Nanobody variants against a Stappia phosphopantetheine-binding protein

The target was the phosphopantetheine-binding protein from Stappia, possibly a single domain of it: MVLTAEGMDAATIERLLDLVAKEGMVEREKLAVDATFEDLGIQSADMVVILMAVEEEFGVYIPVDGDLADARTLGDFLQVLAARMKEGAE

The starting nanobody, numbered sequentially along its chain, was: QVQLQESGGGLVQAGGSLRLSCAASGSISSIKVMGWYRQAPGKEREFVAGIFKRGLLAYADSVKGRFTISRDNDTVYLQMNSLKPEDTAVYYCAALFSDSVGDTGDVDYWGQGTQVTVSS

Structure prediction before any mutation:
């Protein structure tokens, strides 16, 4: 399955998923679009580390208390990130 | 209740193009994903492409670069370019209240299907 979105092409999504796997200590194969963070074992502290890595790699700041606060699945997370990358091309 | 109305199937030569349409009506506010699945003769129904409510797009590896899913209001389109005989199947529009596109058992509503036949 190949994912894409406006503001974030497939190659960028793959880099993001690699970051999530690395920083969240989750097997890459478990990153299904419908996987919940709870099922993946990704907690709030892990999310902070992941978002710091995203900012370092892509230059995009994503606050945890905004739209991301309601994100429950990897698909929700990717959609929030795509929207922020589209807006935050600074 | 959700109603899905498909159109656009037909017979086409290999290398040709078709555009499928699916209009959704009824109680559509809870739909998280709309998409397309297909079932070739003797095979199980498989995911083709999906468009998520907030704009994430997903494609099966076998169609990436050839098929494009898009949405205009409550209508979802599948533009199929560079068609191959292996694309021959009944194509089904689907609506999901969840993100689980890989399991056909998680599809909440199906269209009736439209036949796509690609001749060599």
């Amino acid at each position: 399955m190949v994912l894409t979105a406006e503001g974030m092409d497939a190659a960028t999504i793959e880099r993001l998923l690699d970051l999530v796997a690395k920083e969240g200590m989750v097997e890459r194969e478990k990153l299904a679009v419908d996987a919940t963070f709870e099922d993946l074992g990704i907690q709030s502290a892990d999310m902070v580390v992941i978002l710091m890595a995203v900012e370092e790699e892509f230059g995009v700041y994503i606050p945890v208390d905004g739209d991301l606060a309601d994100a429950r699945t990897l698909g929700d997370f990717l959609q929030v990130l795509a929207a922020r990358m589209k807006e935050g091309a600074e | 209740q959700v109603q899905l109305q498909e159109s656009g199937g037909g017979l086409v030569q290999a290398g040709g193009s078709l555009r499928l349409s699916c209009a959704a009506s009824g109680s559509i506010s809870s739909i998280k994903v709309m998409g397309w699945y297909r079932q070739a003769p003797g095979k199980e129904r498989e995911f083709v492409a999906g468009i998520f409510k907030r704009g994430l797009l997903a494609y099966a590896d076998s169609v990436k670069g050839r098929f494009t899913i898009s949405r205009d209001n409550d209508t979802v389109y599948l533009q199929m370019n560079s068609l191959k005989p292996e694309d021959t199947a009944v194509y089904y529009c689907a609506a999901l209240f969840s993100d689980s596109v890989g399991d056909t058992g998680d599809v909440d509503y199906w269209g009736q299907g439209t036949q796509v036949t690609v001749s060599s």

All structures and binding effects described here, however plausible, were computed and not measured.

The first variant put tyrosine in place of the nanobody's Arg54, in CDR2, and glutamate in place of Asp99, in CDR3. Predicted binding was improved. Tyr54 gave up arginine's salt bridge to target Asp67 and its packing on Gln79, but kept a backbone hydrogen bond to Gln79. Glu99, like the aspartate, lay against target Asp34 and hydrogen-bonded to Thr73, close to the like charge of Asp76. The contacts did not explain the gain, and neither swap was tested alone. Both entered the baseline, the best design so far.

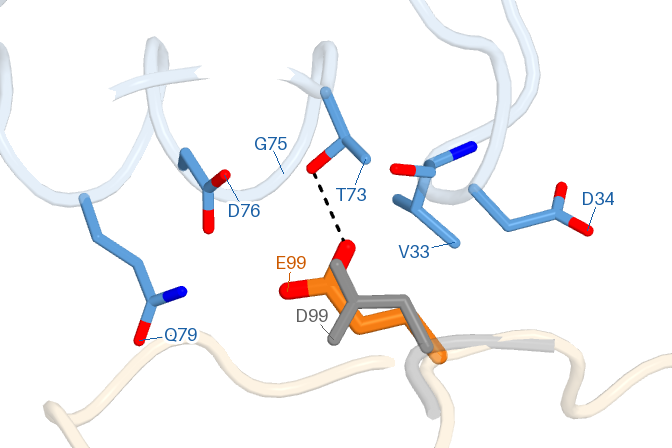
Glutamate in place of Asp99 near target Asp34, Thr73 and Asp76, with the old side chain gray, the new one orange and target residues blue. Dashes in these pictures mark polar contacts in a single prediction; a bond that most other predictions lack is treated as absent in the text.

Next came proline in place of Gly55 in CDR2 and arginine in place of Ser100 in CDR3. Predicted affinity fell sharply, and the model could not place the nanobody with confidence. Gly55 had grazed target Thr4, Ala5, Glu6 and Gln79, while Ser100 had hydrogen-bonded to Asp34. Proline may have strained the loop, or arginine may have been too bulky. The baseline stood.

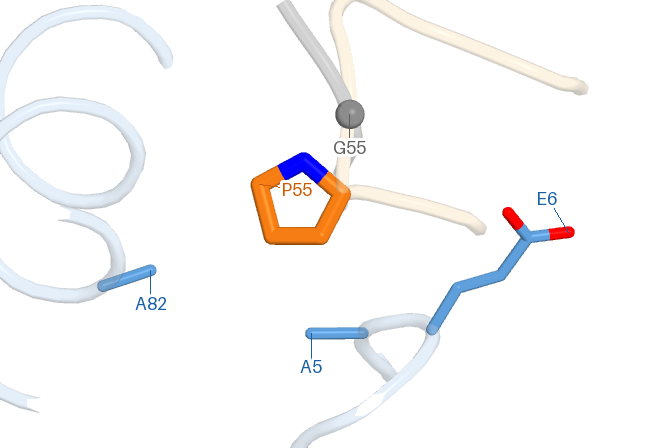
Proline in place of Gly55, with target Ala5, Glu6 and Ala82.

With glycine alone in place of Ser100, the nanobody was more likely to bind, by the model. Serine's hydrogen bond and packing against target Asp34 gave way to a faint touch, and the nanobody's Asp106 now sat near that same acidic residue. Neither change looked favorable, so the gain may have come from loop shape. The hydrogen bond was evidently dispensable, and Gly100 was carried forward.

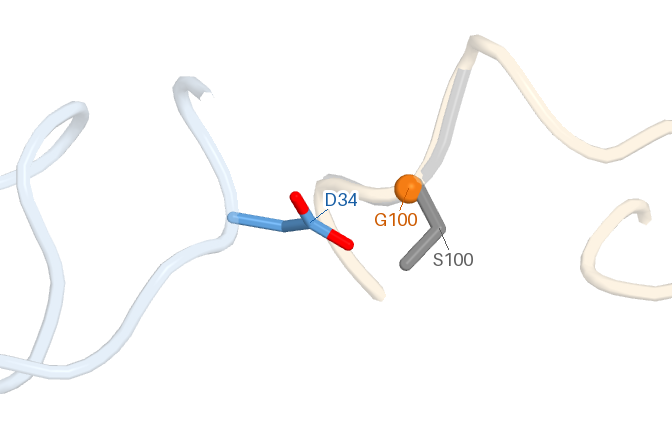
Glycine in place of Ser100, beside target Asp34.

Glutamate in place of Tyr54, with aspartate in place of Glu99, greatly reduced predicted binding. Tyr54, which by now also packed on target Gln79, had held a backbone hydrogen bond to it; Glu54 kept only the packing. Asp99 touched target Val33 and Asp34 but missed the hydrogen bond to Thr73, and the nanobody's Leu56 lost contact with Leu78. Since Asp99 had reached Thr73 in the starting design, its shorter length could not be the whole explanation. Neither swap was kept.

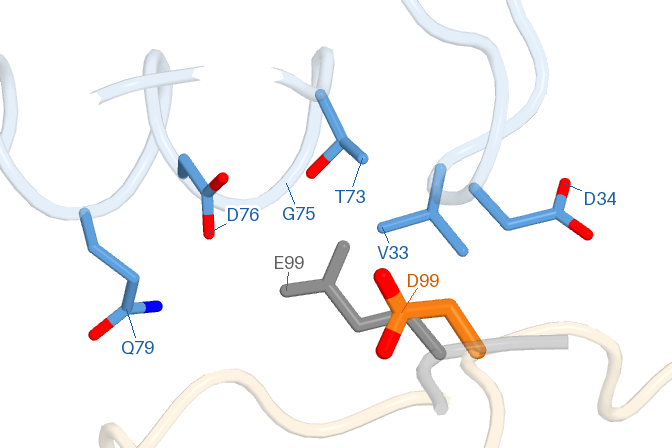
Aspartate in place of Glu99, with target Val33, Asp34, Thr73 and Asp76.

Two CDR3 swaps followed, leucine in place of Phe97 and isoleucine in place of Val101. Predicted affinity decreased. Position 97 had no steady contact with the target either way, and both residues at 101 rested on target Met1. The contacts offered no reason for the loss, though Phe97 might have supported the loop from within. The baseline was unchanged.

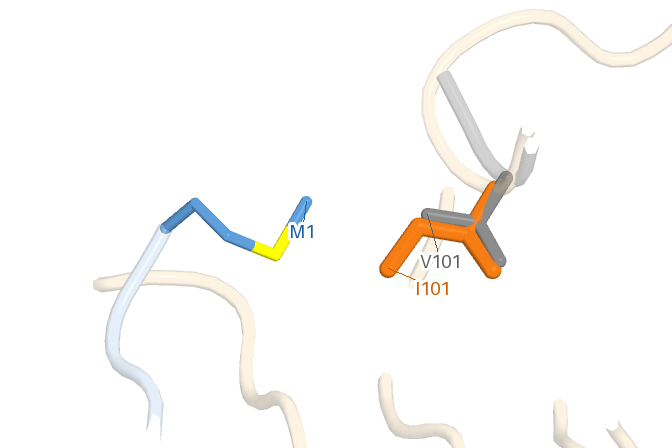
Isoleucine in place of Val101, beside target Met1.

Another variant combined glutamine in place of Gly55, histidine in place of Leu56 and arginine in place of Tyr59, all in CDR2, with methionine in place of Val101. By the model it was far less likely to bind, and it had no reliable bound position. In the baseline, Gly55 hydrogen-bonded through its backbone to target Gln79, Leu56 packed on Leu78 and Gln79, Tyr59 paired backbones with Val2, and Val101 touched Met1. With so much disturbed, no single swap could be blamed, and all were dropped.

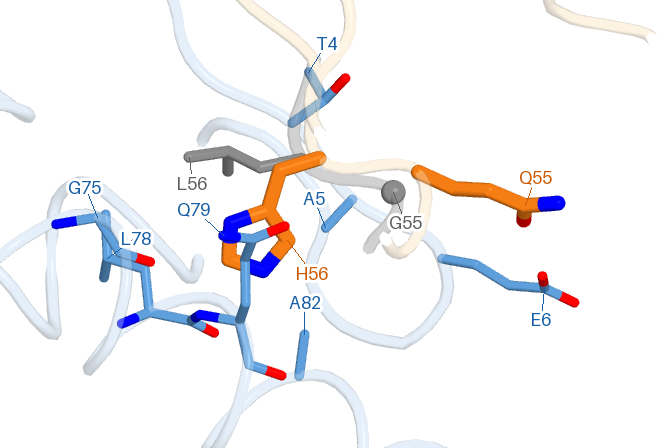
Histidine in place of Leu56 and glutamine in place of Gly55, laid onto the baseline's pose near target Thr4, Leu78 and Gln79.

Phenylalanine in place of Leu57, in CDR2, caused a large drop in predicted affinity. The backbone hydrogen bond to target Thr4 survived, and the ring added packing on Thr4 and Ala5. More contact therefore did not mean a better design. The ring may have sat awkwardly beside the paired backbones, although the contacts did not show why it failed. Leucine stayed.

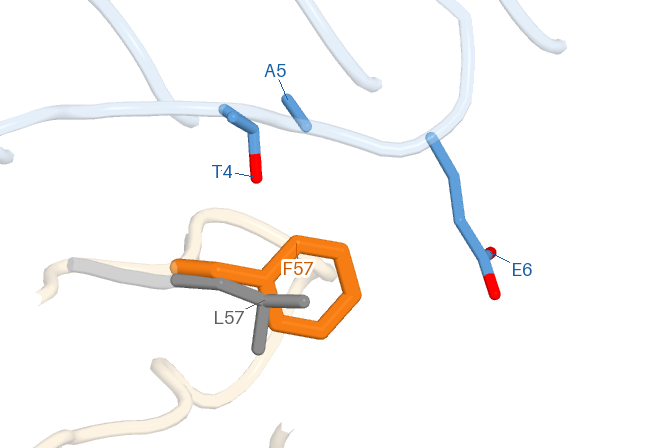
Phenylalanine in place of Leu57, with target Thr4, Ala5 and Glu6.

CDR3 then received alanine in place of Gly100, isoleucine in place of Val101, aspartate in place of Gly102 and alanine in place of Asp106. Predicted affinity increased. Ala100 packed on target Asp34, which glycine had only brushed, and Ile101 reached Val33 as well as Met1. Asp102 lightly touched Met1, while Ala106 removed a negative charge from near Asp34. Elsewhere in the nanobody, Glu99 gained packing on target Thr73 and Ala58 lost its packing on Met1. Closer packing and less repulsion were plausible causes, but credit belonged to the group, especially as Ile101 had earlier appeared in a losing pair. All four swaps joined the baseline.

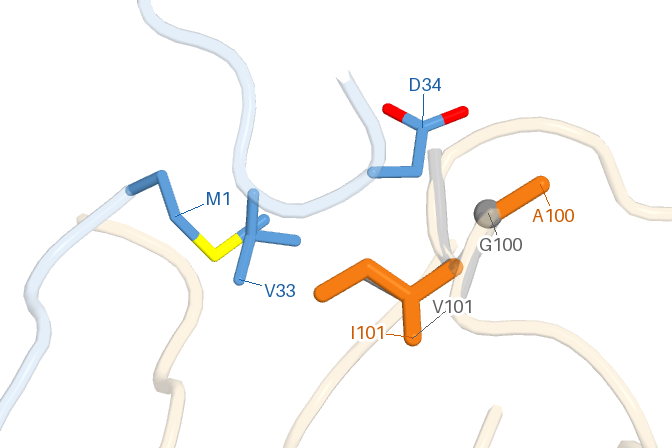
Isoleucine in place of Val101 and alanine in place of Gly100, with target Met1, Val33 and Asp34.

Arginine in place of Tyr54, tyrosine in place of Leu57, leucine in place of Tyr59 and glutamate in place of Asp102 together left predicted binding much reduced. Arg54 kept the contacts with target Gln79 without regaining its salt bridge. Tyr57 spread onto target Ala5, as phenylalanine had, and Leu59 kept the backbone bond to Val2 but lost tyrosine's packing on Thr4. Glu102 and Ala58 packed on target Met1, yet Gly55 lost its bond to Gln79 and Glu99 its packing on Thr73. The ring at 57 was a reasonable suspect, given the earlier single swap. Nothing was retained.

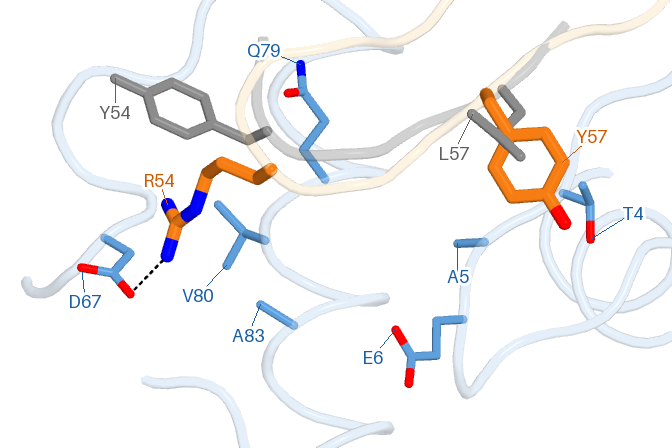
Tyrosine in place of Leu57 and arginine in place of Tyr54, with target Thr4, Ala5, Asp67 and Gln79.

With leucine in place of Gly55 and glutamine in place of Leu56, the model judged binding far less likely and found no convincing arrangement of the pair. These neighbors had supplied a backbone hydrogen bond to target Gln79 and packing on Leu78 and Gln79. Either swap could have loosened CDR2 from that helix, and the baseline remained.

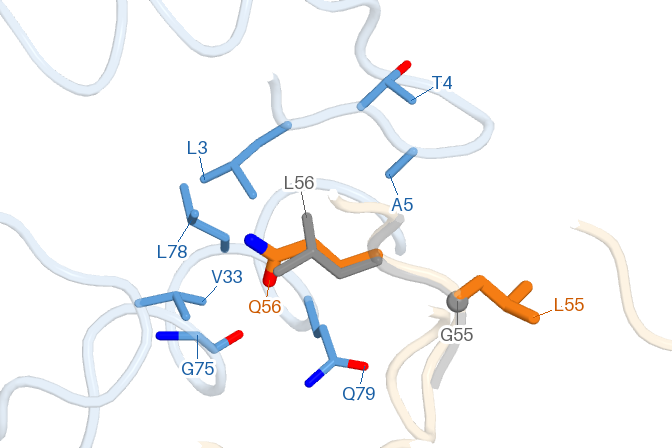
Glutamine in place of Leu56 and leucine in place of Gly55, overlaid on the baseline's pose near target Leu78 and Gln79.

Glutamine in place of Leu56 was then tried alone. Predicted affinity again dropped steeply, with no dependable pose, so this swap was enough to account for the preceding result. Leucine had offered a nonpolar surface to target Leu78 and Gln79. A polar amide is costly to bury without hydrogen-bond partners, which probably made it a poor substitute. Leu56 was kept.

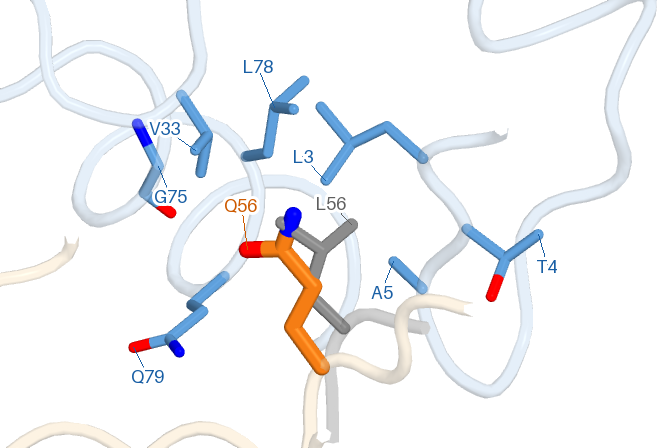
Glutamine in place of Leu56, with target Leu3, Leu78 and Gln79.

Proline in place of Ala58, in CDR2, greatly reduced predicted binding and left the docking uncertain. Alanine had only skimmed target Met1, Val2 and Leu3, but it lay between the nanobody's Leu57 and Tyr59, whose backbones bonded to the target's strand. Proline lacks an amide hydrogen and restricts the backbone, so it probably distorted this pairing. Alanine stayed.

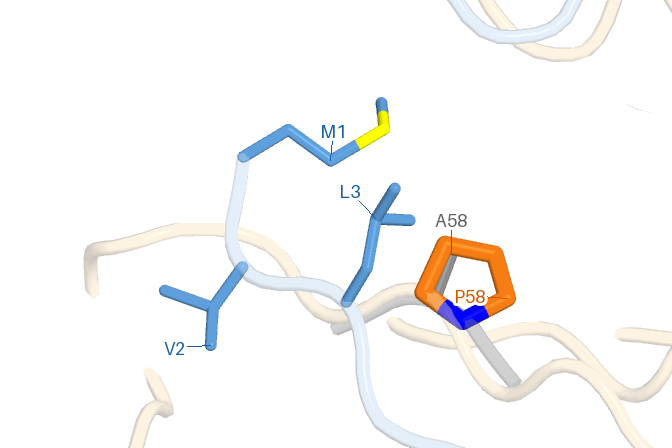
Proline in place of Ala58, with target Met1, Val2 and Leu3.

A variant with leucine in place of Tyr54 and threonine in place of Glu99 was much less likely to bind, by the model, and had no trustworthy pose. Tyr54 had rested on target Gln79, and Glu99 had spanned Asp34 and Thr73. Threonine may have been too short for that role, though the two swaps could not be separated. Both were discarded.

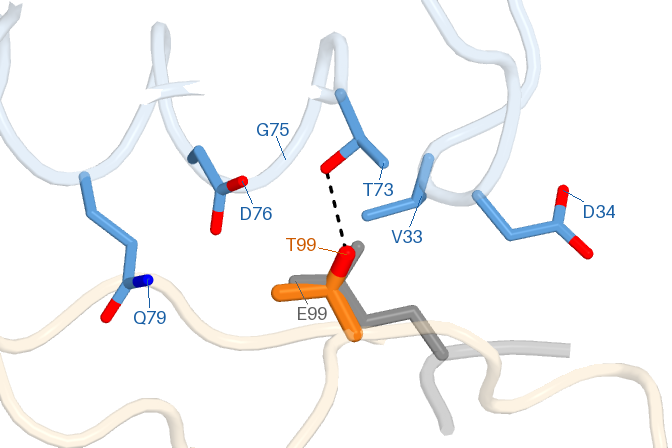
Threonine in place of Glu99, with target Asp34, Thr73 and Asp76.

Predicted affinity decreased greatly with alanine in place of Phe52, in CDR2, and no well-defined complex emerged. The ring had packed on target Val33. A methyl group presumably could not cover that hydrophobic residue or support the surrounding loop as well. Phe52 was retained.

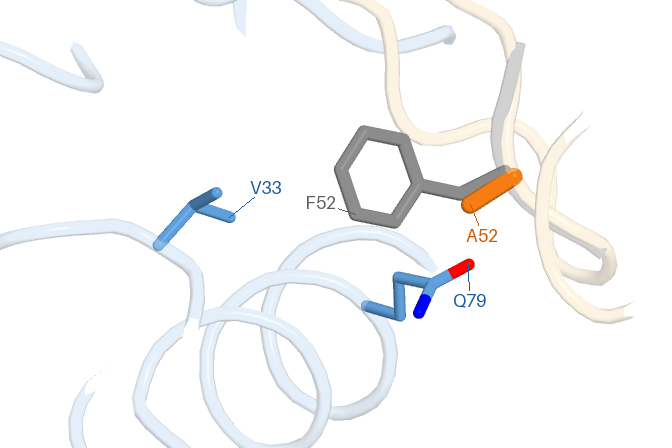
Alanine in place of Phe52, laid onto the baseline's pose near target Val33 and Gln79.

Alanine in place of Leu56, with valine in place of Ile101, also brought a large reduction in predicted binding and an unresolved pose. Both swaps trimmed nonpolar side chains, one facing target Leu78 and Gln79, the other Met1 and Val33. Earlier baselines had tolerated Val101, making Ala56 the likelier cause. The baseline held.

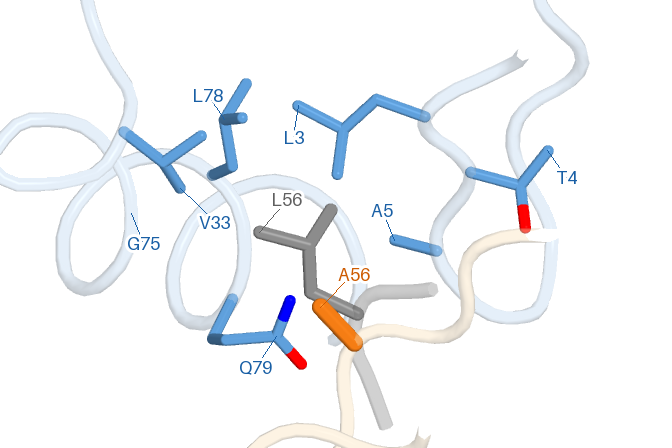
Alanine in place of Leu56, with target Leu3, Leu78 and Gln79.

Tyrosine in place of Gly55 and leucine in place of Ile101 made the nanobody less likely to bind, by the model. Tyr55 traded the backbone bond to target Gln79 for one to Glu6 and packed on Glu6, Ala82, Ala83 and Lys86. Leu101 kept target Met1 but lost Val33. The rest of the nanobody adjusted: Lys53 bonded to target Gln79, Ala58 touched Met1, Leu57 lost packing on Thr4, and Glu99 shifted its packing from Thr73 to Gly75. A large residue could thus be accommodated at 55, but the new contacts apparently did not repay the losses. Neither swap was adopted.

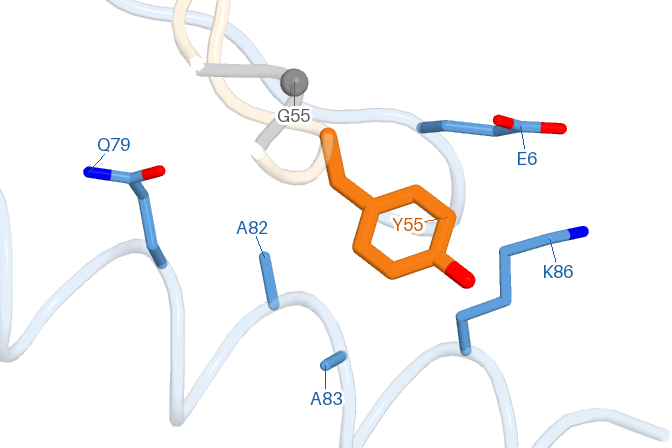
Tyrosine in place of Gly55, with target Glu6, Gln79, Ala82, Ala83 and Lys86.

Glutamine went in place of both Phe52 and Tyr54, alongside histidine in place of Glu99 and tryptophan in place of Ile101. Predicted binding was severely reduced, and the model settled on no clear pose. The old residues had contacted target Val33, Gln79, Asp34, Thr73 and Met1. Losing the ring at 52 may have sufficed, but the swaps were not isolated, and none was carried forward.

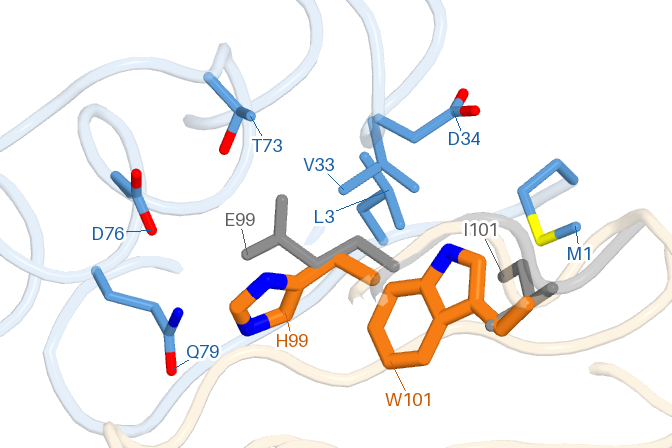
Histidine in place of Glu99 and tryptophan in place of Ile101, overlaid on the baseline's pose near target Met1, Val33, Asp34 and Thr73.

Histidine in place of both Phe52 and Glu99 lowered predicted affinity markedly, again without a credible pose. At 52, a smaller, more polar ring may have suited target Val33 poorly. At 99, histidine removed the negative charge near target Asp76 but may have sacrificed the hydrogen bond to Thr73. The baseline was kept.

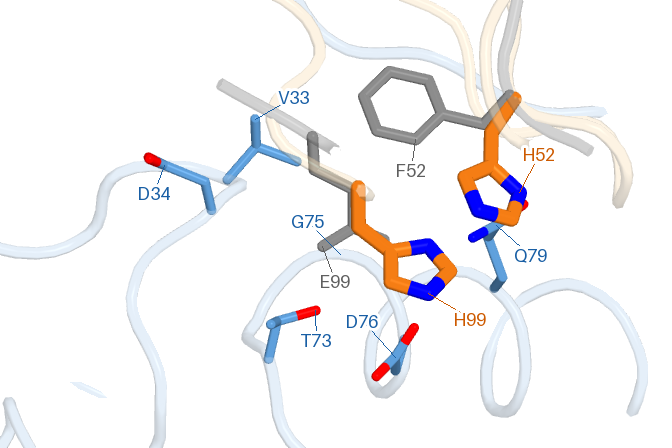
Histidine in place of Glu99 and Phe52, laid onto the baseline's pose near target Val33, Thr73 and Asp76.

Valine in place of Leu56 made binding far less likely, by the model, which could not position the nanobody reliably. Valine is nonpolar too, but it is shorter and branches closer to the backbone. Packing on target Leu78 and Gln79 therefore seemed to require leucine's reach and shape as well as its hydrophobicity. The swap was rejected.

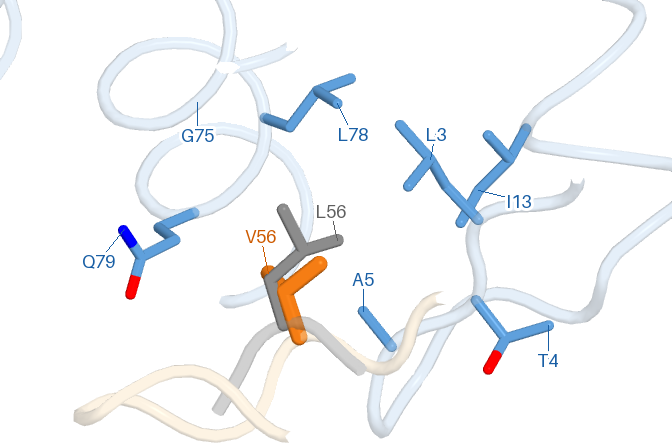
Valine in place of Leu56, with target Leu3, Ile13, Leu78 and Gln79.

The best design overall differed from the start by Tyr54, Glu99, Ala100, Ile101, Asp102 and Ala106. Its predicted binding was greatly improved, although the modelled interface was only moderately confident. Its sequence was: QVQLQESGGGLVQAGGSLRLSCAASGSISSIKVMGWYRQAPGKEREFVAGIFKYGLLAYADSVKGRFTISRDNDTVYLQMNSLKPEDTAVYYCAALFSEAIDDTGAVDYWGQGTQVTVSS

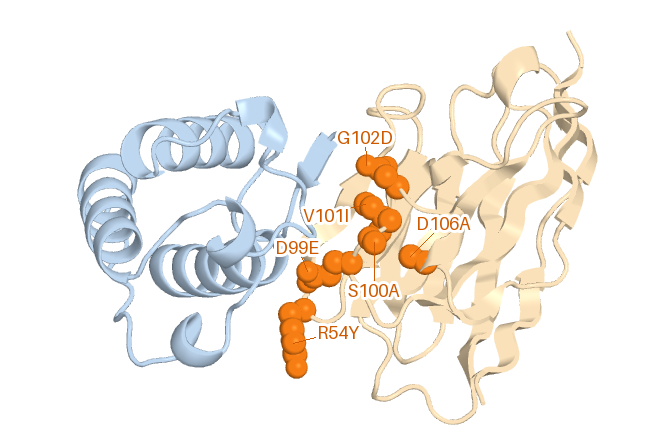
The final complex, with the target pale blue, the nanobody pale orange and side chains that differ from the start as orange spheres.

Taken together, the predictions favored a nanobody whose CDR2 paired with the target's N-terminal strand, through backbone bonds from Leu57 to Thr4 and from Tyr59 to Val2. Framework residues flanked this pairing, with Phe47 and Asp61 at target Met1 and Lys64 at Val2. The clearest side-chain preferences were leucine at 56, against target Leu78 and Gln79, and a large hydrophobic ring at 52, against Val33. Tyr54 and Gly55 completed the hold on target Gln79.

In CDR3, the favored combination was glutamate at 99 bonding to target Thr73, a small residue at 100 beside Asp34, isoleucine at 101 across Met1 and Val33, and no negative charge at 106, though most of this evidence came from grouped swaps. The predictions argued against polar or shorter side chains at 56, loss of the ring at 52, aromatic residues at 57 and proline at 58. They favored preserving the strand pairing and its closely fitted nonpolar neighbors over simply adding contacts.